User: Which surface of the target does this minibinder cover? The target is an acyl carrier protein from Streptomyces.

Target sequence: MHTVYDHLVTVLTGKFEVGPEEIRPEVTLDELGLDSLAVTELLITLQDRWGVPLEPDDSAAGQSLRQLADAVQAHLAAAGQGSAGPGALP

Starting binder: SNSRVDEILDEAAREFKRRAEKRGEKLERKLRAAADEDEEEAERKLRFFPRIFKLGLDNMEEAKKKAKDAEEARAAKERILDKALSLMDRLI

Computed backbone of the complex, before any changes:
């Protein structure tokens, strides 16, 4: 949770210029003012950095930051369970 | 209601279509010509691309409702074009 969530916060405050005071685990991407292109950009950015195969889901704007971080973490945990070494995925 | 806003953003949508289609053709050529061995990743990129295309057009239409004058329409055009085309370039 901490590492993925902290990275998400860093991306949102940096690349997306979200005010740090607006960021809480329960806030949704929509509530942060991200439009559909920004949400898609975020998903691609997370995929690039974490190697997770995130789908272009129209519903992502309604997910909280906690939900998104948990989904990424669950994927990473599943991938690590199926791999003995690091970097089994790109 | 604001015909100048509509003109600017309708033209922006046409420009976006041309540039997006050219990028789509380039993506397909690169994935096939490079013999990219990550077939799952290639198929995912080809699915993401049409969604970004649709979203770019949808954002142009939404901007027509929000922009109050030509200056705001041009700002919206620039932002949407830059963002949508940049995302496509990341897939290519």
């Amino acid at each position: 949770m901490h590492t993925v969530y902290d990275h998400l916060v860093t991306v949102l405050t940096g690349k997306f210029e979200v005010g740090p005071e607006e960021i809480r685990p329960e806030v949704t991407l929509d509530e942060l003012g991200l439009d559909s292109l920004a949400v898609t950009e975020l998903l691609i950015t997370l995929q690039d950095r974490w190697g997770v195969p995130l789908e272009p889901d129209d519903s992502a704007a309604g997910q909280s930051l906690r939900q998104l971080a948990d989904a990424v973490q669950a994927h990473l945990a599943a991938a690590g369970q199926g791999s003995a070494g690091p970097g089994a995925l790109p | 209601s604001n015909s100048r806003v509509d003109e600017i953003l309708d033209e922006a949508a046409r420009e976006f279509k041309r540039r997006a289609e050219k990028r789509g053709e380039k993506l397909e050529r690169k994935l096939r010509a490079a013999a990219d061995e990550d077939e799952e990743e290639a198929e995912r990129k080809l699915r993401f691309f049409p969604r970004i295309f649709k979203l770019g057009l949808d954002n142009m239409e939404e901007a027509k409702k929000k922009a109050k004058d030509a200056e705001e329409a041009r700002a919206a055009k620039e932002r949407i074009l830059d963002k949508a085309l940049s995302l496509m370039d990341r897939l290519i």

Model: The binder's second and third helices cover the target's helical stretch from S36 to D48 and the loop that follows. Hydrophobic target residues L37, I44 and P56 lie among the acidic E41, D48, E55 and D58. All structures and binding outcomes here come from computation rather than measurement.

User: Binder N59, in helix 2, rests against target L37. Can you tell me whether N59W damages the interface?

Model: Yes, predicted binding suffers. The tryptophan still meets only L37, although binder R44 picks up target P53. The ring seems to add bulk without finding another partner. The starting design remains the incumbent, the best so far and the parent of the next mutant.

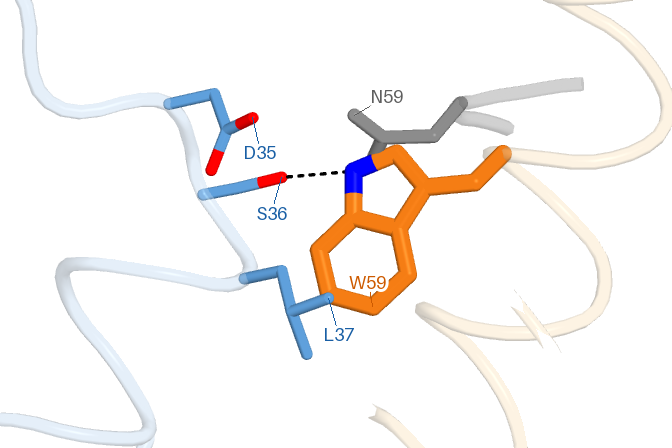
N59W beside target D35, S36 and L37, with the old side chain gray, the new one orange and target residues blue. Throughout, dashed lines are the polar contacts of just the one model drawn; some don't hold up in repeat predictions, and the text doesn't count them.

User: Binder D38 sits in a loop, with no lasting target contact. Is D38L predicted to bind more strongly?

Model: No, it appears to bind far more weakly, and no reliable binding arrangement emerges. Direct contacts don't explain this; perhaps the loop needs a polar residue to hold its shape.

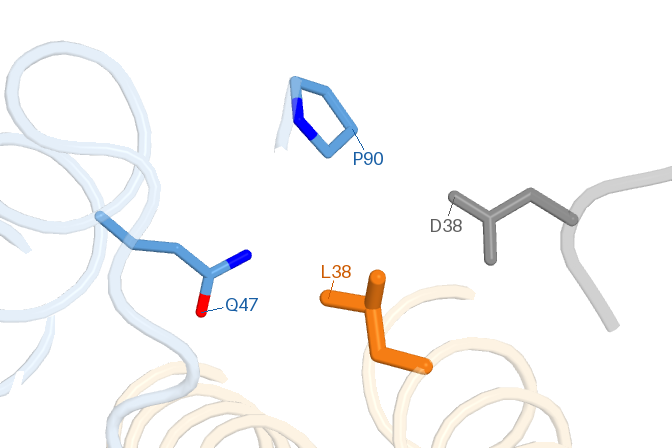
D38L overlaid on the incumbent's pose, with target Q47 and P90.

User: Neither binder L9 in helix 1 nor R79 in helix 3 steadily touches the target. Tell me if L9I+R79Y compromises binding.

Model: It doesn't; it greatly strengthens predicted binding, and this mutant becomes the incumbent. Y79 lies against target D35 and hydrogen-bonds to it, while I9 stays off the interface. The tyrosine is the more visible explanation, but neither mutation is tested alone.

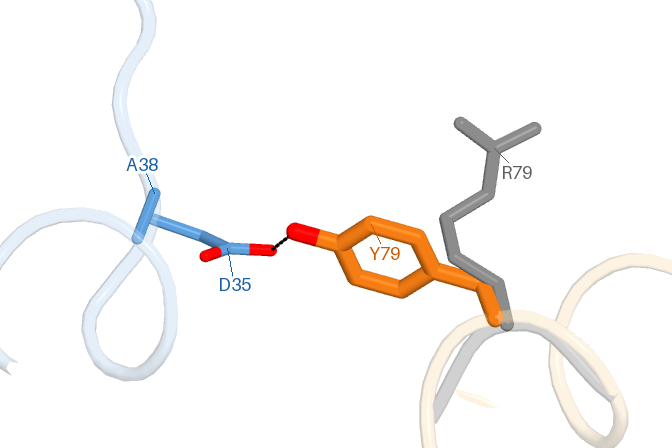
R79Y with target D35 and A38.

User: Binder R51, in helix 2, touches target P56 and hydrogen-bonds to its backbone, while Y79 holds target D35. Does R51Q+Y79R damage the interface?

Model: Yes, binding is expected to suffer. Q51 still touches P56 but loses the backbone bond, and R79 trades the tyrosine's contacts for a salt bridge to D35. Either change could be responsible.

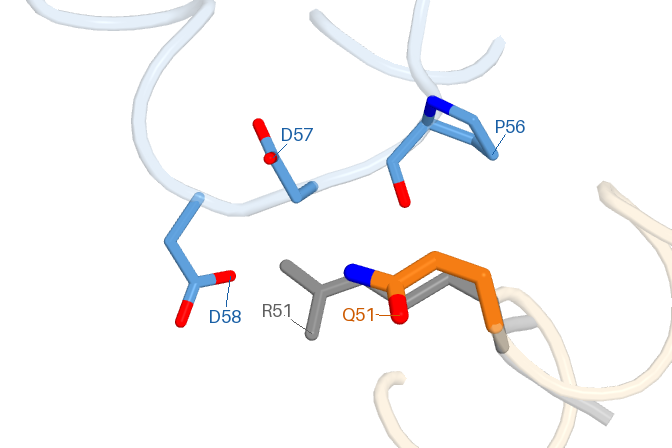
R51Q with target P56, D57 and D58.

User: In binder helix 2, R44 leans on target Q47 and K54 has no regular partner. Is R44S+K54R predicted to bind more strongly?

Model: Yes, it appears to, and both mutations join the incumbent. S44 hydrogen-bonds to Q47, while R54 stays out of contact. Binder R47 gains a bond to the backbone of target L54, and binder I52 meets target T40. The small serine may let the helix settle closer, though its share isn't isolated.

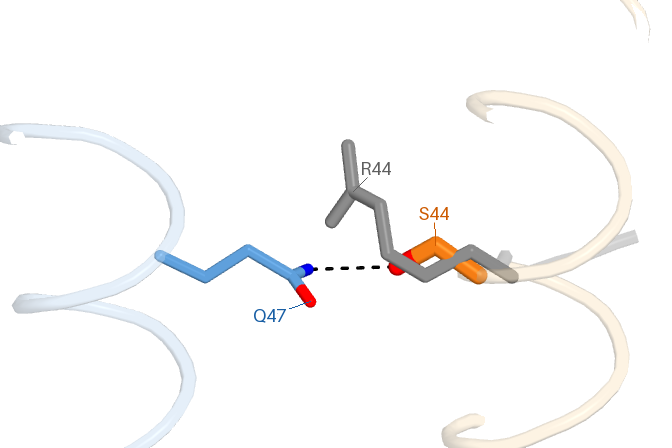
R44S with target Q47.

User: Further along helix 2, binder I52 touches target T40, and L55 covers target S36 and L37. Tell me if I52Q+L55I compromises binding.

Model: Yes, modelled binding is severely compromised. Both positions keep their partners, and Q52 adds a hydrogen bond to T40. However, binder S44 switches partners, and R47 loses its backbone bond and its salt bridge to target E55. Added polarity or altered branching may shift the helix.

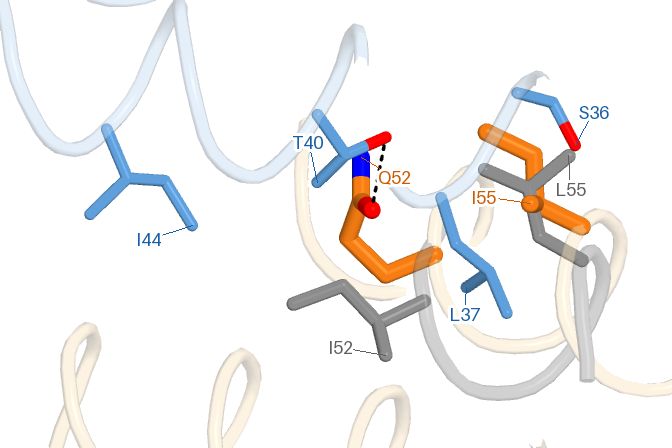
I52Q+L55I with target S36, L37, T40 and I44.

User: Binder A84, in helix 3, just grazes target L37. Would A84Q damage the interface?

Model: Yes, predicted binding suffers badly. Q84 presses against L37, but the binder loses R47's backbone bond, I52's contact with target T40 and a hydrogen bond from N59 to target S36. The longer side chain probably acts as a wedge.

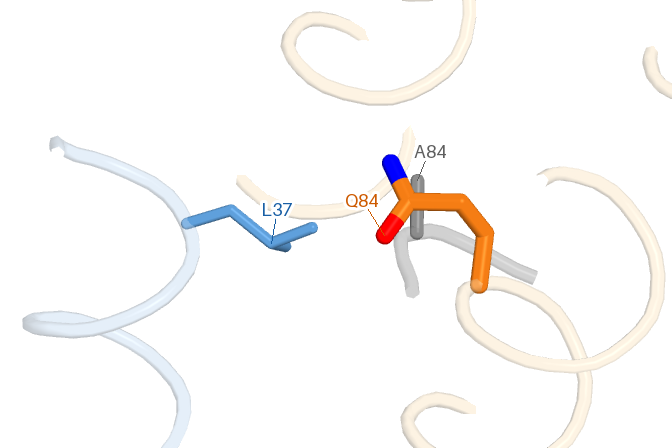
A84Q with target L37.

User: Binder I52 meets target T40. R90, in helix 3, sits near target K15, touches I44, hydrogen-bonds to T45 and pairs with D48. Is I52S+R90P predicted to bind more strongly?

Model: No, it appears far weaker, with no dependable docking. Proline removes arginine's interactions and tends to disrupt helices, while serine gives up hydrophobic surface. Both could contribute.

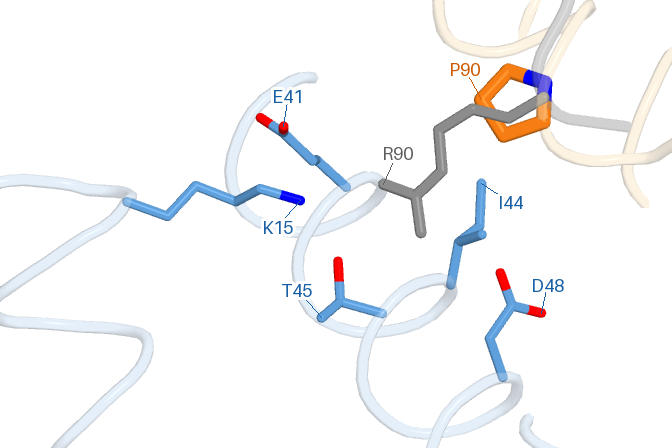
R90P overlaid on the incumbent's pose, with target K15, E41, I44, T45 and D48.

User: Binder F48, in helix 2, nestles among target T40, L43, I44, L54 and P56. Tell me if F48I compromises binding.

Model: Yes, computed binding falls sharply. Of those five partners, isoleucine keeps only L54, and binder L55 loses target L37. A short, branched side chain apparently cannot span the hydrophobic patch as the flat ring does.

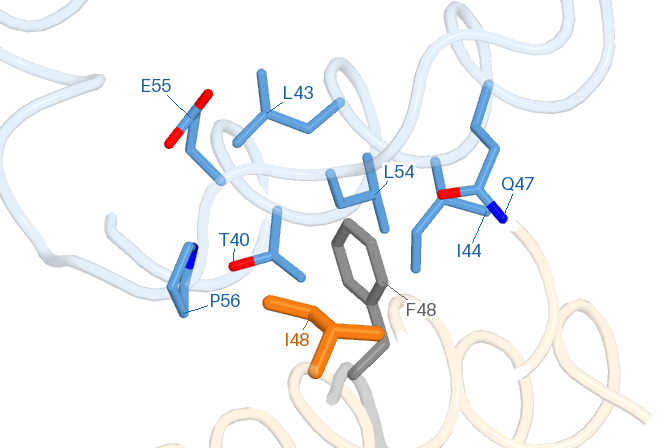
F48I with target T40, L43, I44, L54 and P56.

User: Binder A84 only brushes target L37. Does A84V damage the interface?

Model: Yes, binding is predicted to suffer greatly. Valine makes fuller contact with L37, but binder R47 loses its hold on target L54 and P56. Since polar glutamine and nonpolar valine both fare poorly, size is the likelier problem.

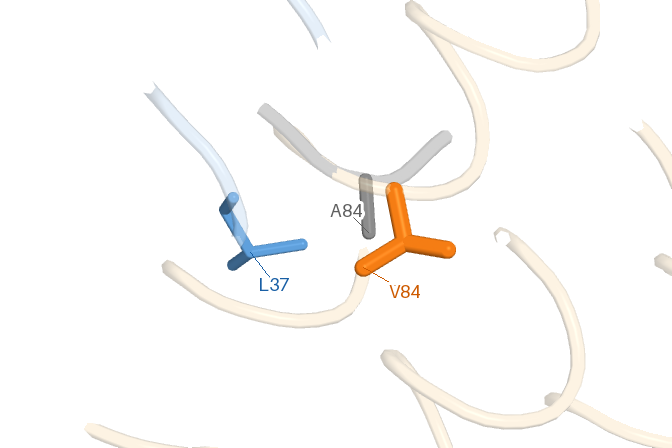
A84V with target L37.

User: In the incumbent, binder N59 hydrogen-bonds to target S36. Is N59R predicted to bind more strongly?

Model: No, it appears much weaker. R59 forms a salt bridge with target D35 and touches L37, but the S36 bond goes, and binder R47 loses target L54, E55 and P56. As with tryptophan, a large residue seems to fit poorly here, even one with a complementary charge.

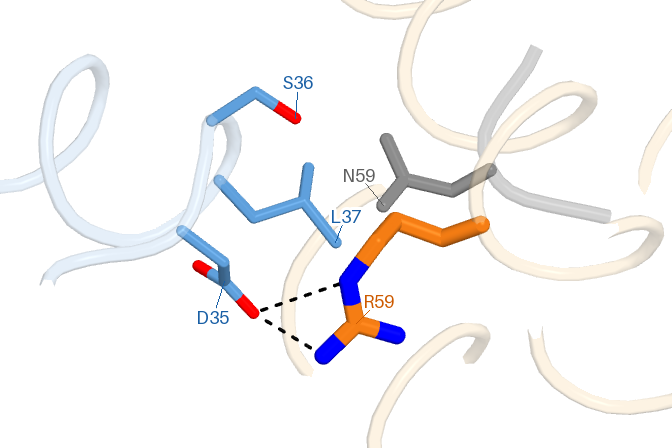
N59R with target D35, S36 and L37.

User: Binder I80 and A84, both in helix 3, scarcely reach target L37. Tell me if I80T+A84E compromises binding.

Model: Yes, predicted binding is heavily compromised, and the binder's placement becomes uncertain. Glutamate adds bulk at 84 and negative charge near an acidic surface, while threonine may loosen the binder's own packing. Their effects can't be separated.

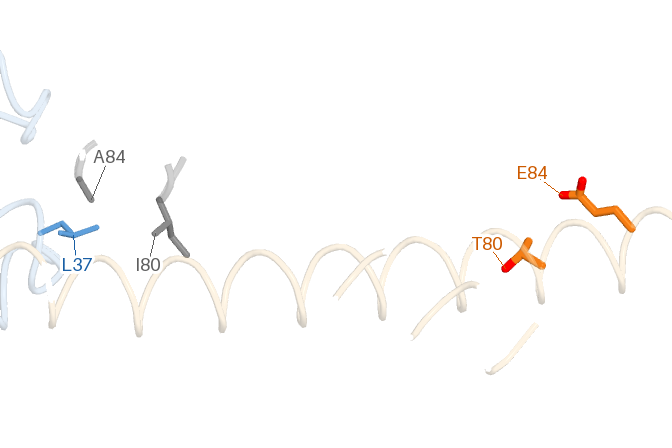
I80T+A84E overlaid on the incumbent's pose, with target L37.

User: Binder K83, in helix 3, touches target L37 and pairs with E41, while R90 engages target I44, T45 and D48. Would K83F+R90K damage the interface?

Model: Yes, modelled binding suffers. F83 lies across target L37, A38 and E41 but cannot form a salt bridge. K90, still near target K15, pairs with E41 and leaves arginine's three partners. Losing that polar network may outweigh the extra packing.

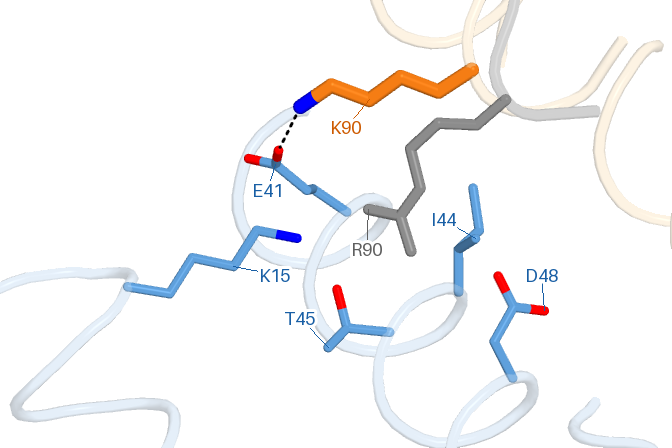
R90K with target K15, E41, I44, T45 and D48.

User: Binder F48 spans its hydrophobic patch, and I80 skims target L37. Is F48L+I80M predicted to bind more strongly?

Model: No, it appears to bind far more weakly. L48 retains only target P56, and M80 finds no steady partner. That fits a need for the ring, though methionine may share the blame.

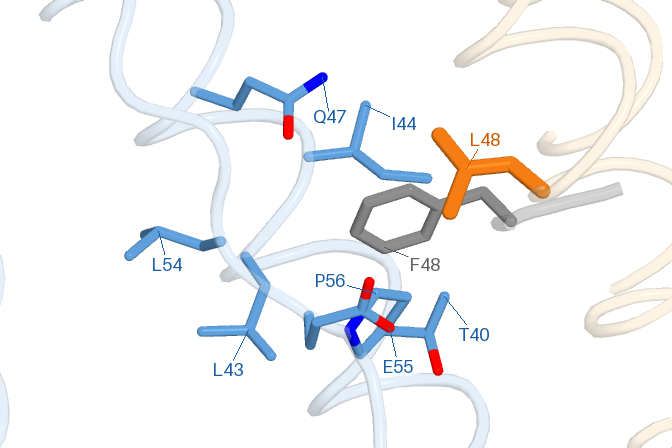
F48L with target T40, L43, I44, L54 and P56.

User: Binder L87, in helix 3, contacts target L37 and E41, while F48 covers that same patch. Tell me if F48I+L87G compromises binding.

Model: Yes, expected binding drops steeply, leaving no trustworthy complex. F48I is already very costly alone, and glycine probably removes more packing while making the helix less stable.

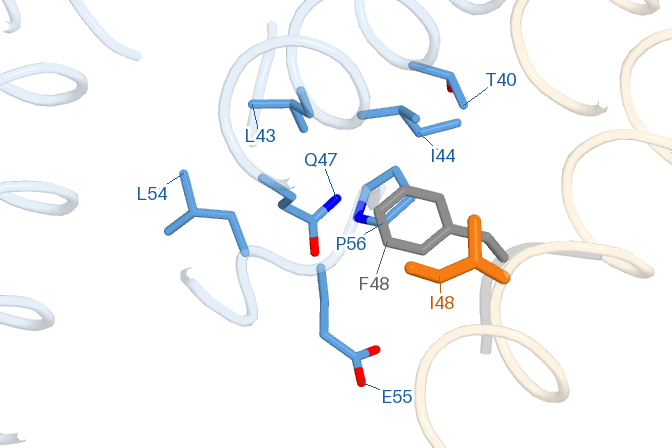
F48I with target T40, L43, I44, L54 and P56.

User: Binder F48 has partners in both the target's helix and its loop. Does F48A damage the interface?

Model: Yes, predicted binding suffers, though less than with F48I. Alanine hardly reaches target P56, while binder L55 and L87 gain target T40, and L87 also gains I44. The contacts don't clearly explain the milder loss; alanine may simply suit the helix better than isoleucine does.

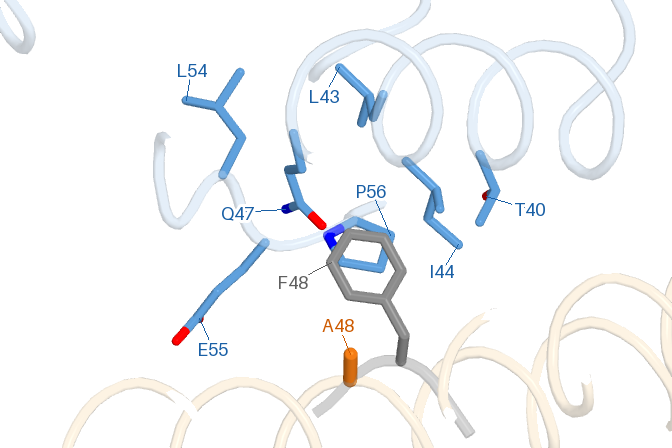
F48A with target T40, L43, I44, L54 and P56.

User: Binder R51 lies against target P56 and D58, with a backbone hydrogen bond to the first and a salt bridge to the second. Is R51Y predicted to bind more strongly?

Model: Yes, it appears stronger and becomes the incumbent. Y51 contacts target T40, P56 and D57, and hydrogen-bonds to the backbones of D57 and D58 and the side chain of D58. Bridging the target's helix and loop with a ring and hydroxyl probably more than repays the loss of the salt bridge and of binder R47's backbone bond.

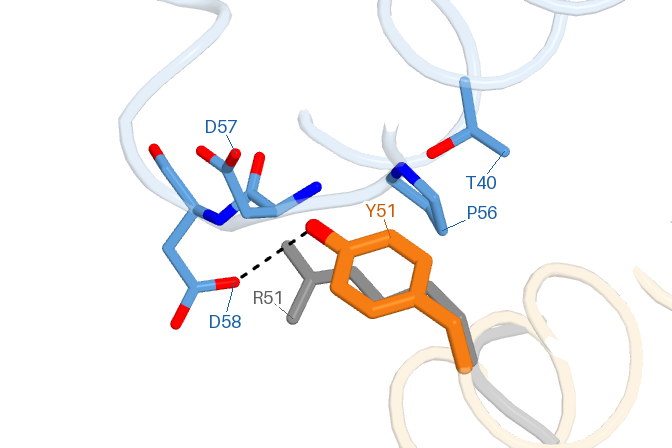
R51Y with target T40, P56, D57 and D58.

User: Binder F48 still has its five partners, and L55 covers target S36 and L37. Tell me if F48I+L55V compromises binding.

Model: Yes, computed binding is greatly compromised. V55 keeps both partners, but I48 reaches only target I44 and L54, and binder Y51 loses its bond to the backbone of target D58. The missing ring is the likely cause, given F48I alone, though valine may add to it.

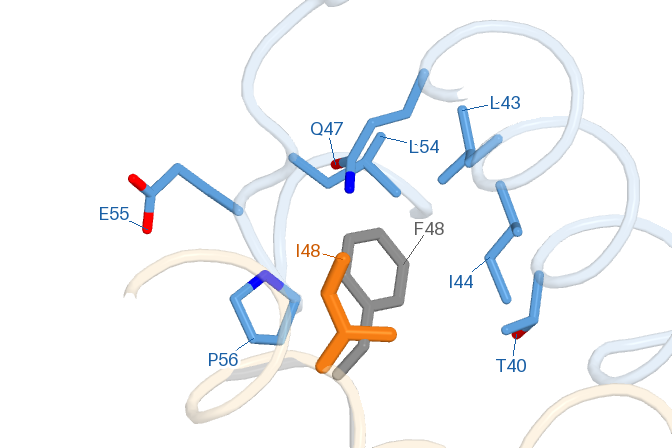
F48I with target T40, L43, I44, L54 and P56.

User: Which design is best overall?

Model: The incumbent carrying L9I+R44S+R51Y+K54R+R79Y. It is predicted to bind far better than the starting design, and its interface is modelled with confidence.

Final binder: SNSRVDEIIDEAAREFKRRAEKRGEKLERKLRAAADEDEEEAESKLRFFPYIFRLGLDNMEEAKKKAKDAEEARAAKEYILDKALSLMDRLI

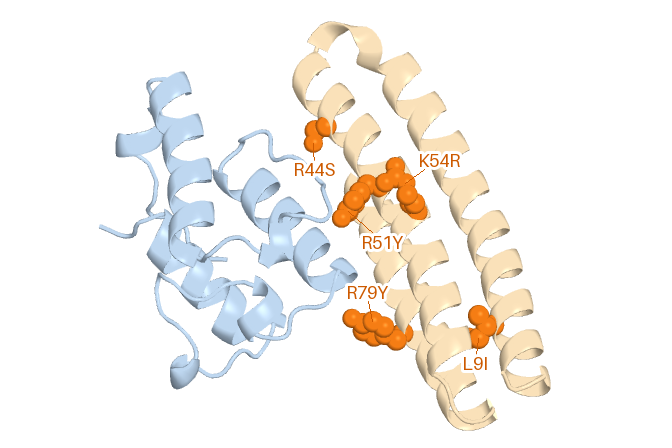
The whole final complex, with the target pale blue, the binder pale orange and side chains that differ from the start as orange spheres.

User: What does this target want from a binder?

Model: The predictions favor an aromatic center on binder helix 2: F48 against target T40, L43, I44, L54 and P56, and Y51 linking target T40 to the loop at D57 and D58. Nonpolar binder residues I52, L55 and L87 extend the packing over target L37 and T40, although they are changed only in pairs with other mutations.

Around that center, they favor well-placed polar groups. Binder S44, N59 and Y79 hydrogen-bond to target Q47, S36 and D35, respectively, while binder R47, K83 and R90 offer positive charges to target E55, E41 and D48.

They disfavor aliphatic replacements for binder F48, bulky residues at 59 and enlarging the alanine at 84. Leucine at loop position 38 also looks harmful, as, less directly, do proline and glycine in helix 3. A new contact is expected to help only when it is worth more than the contacts it displaces.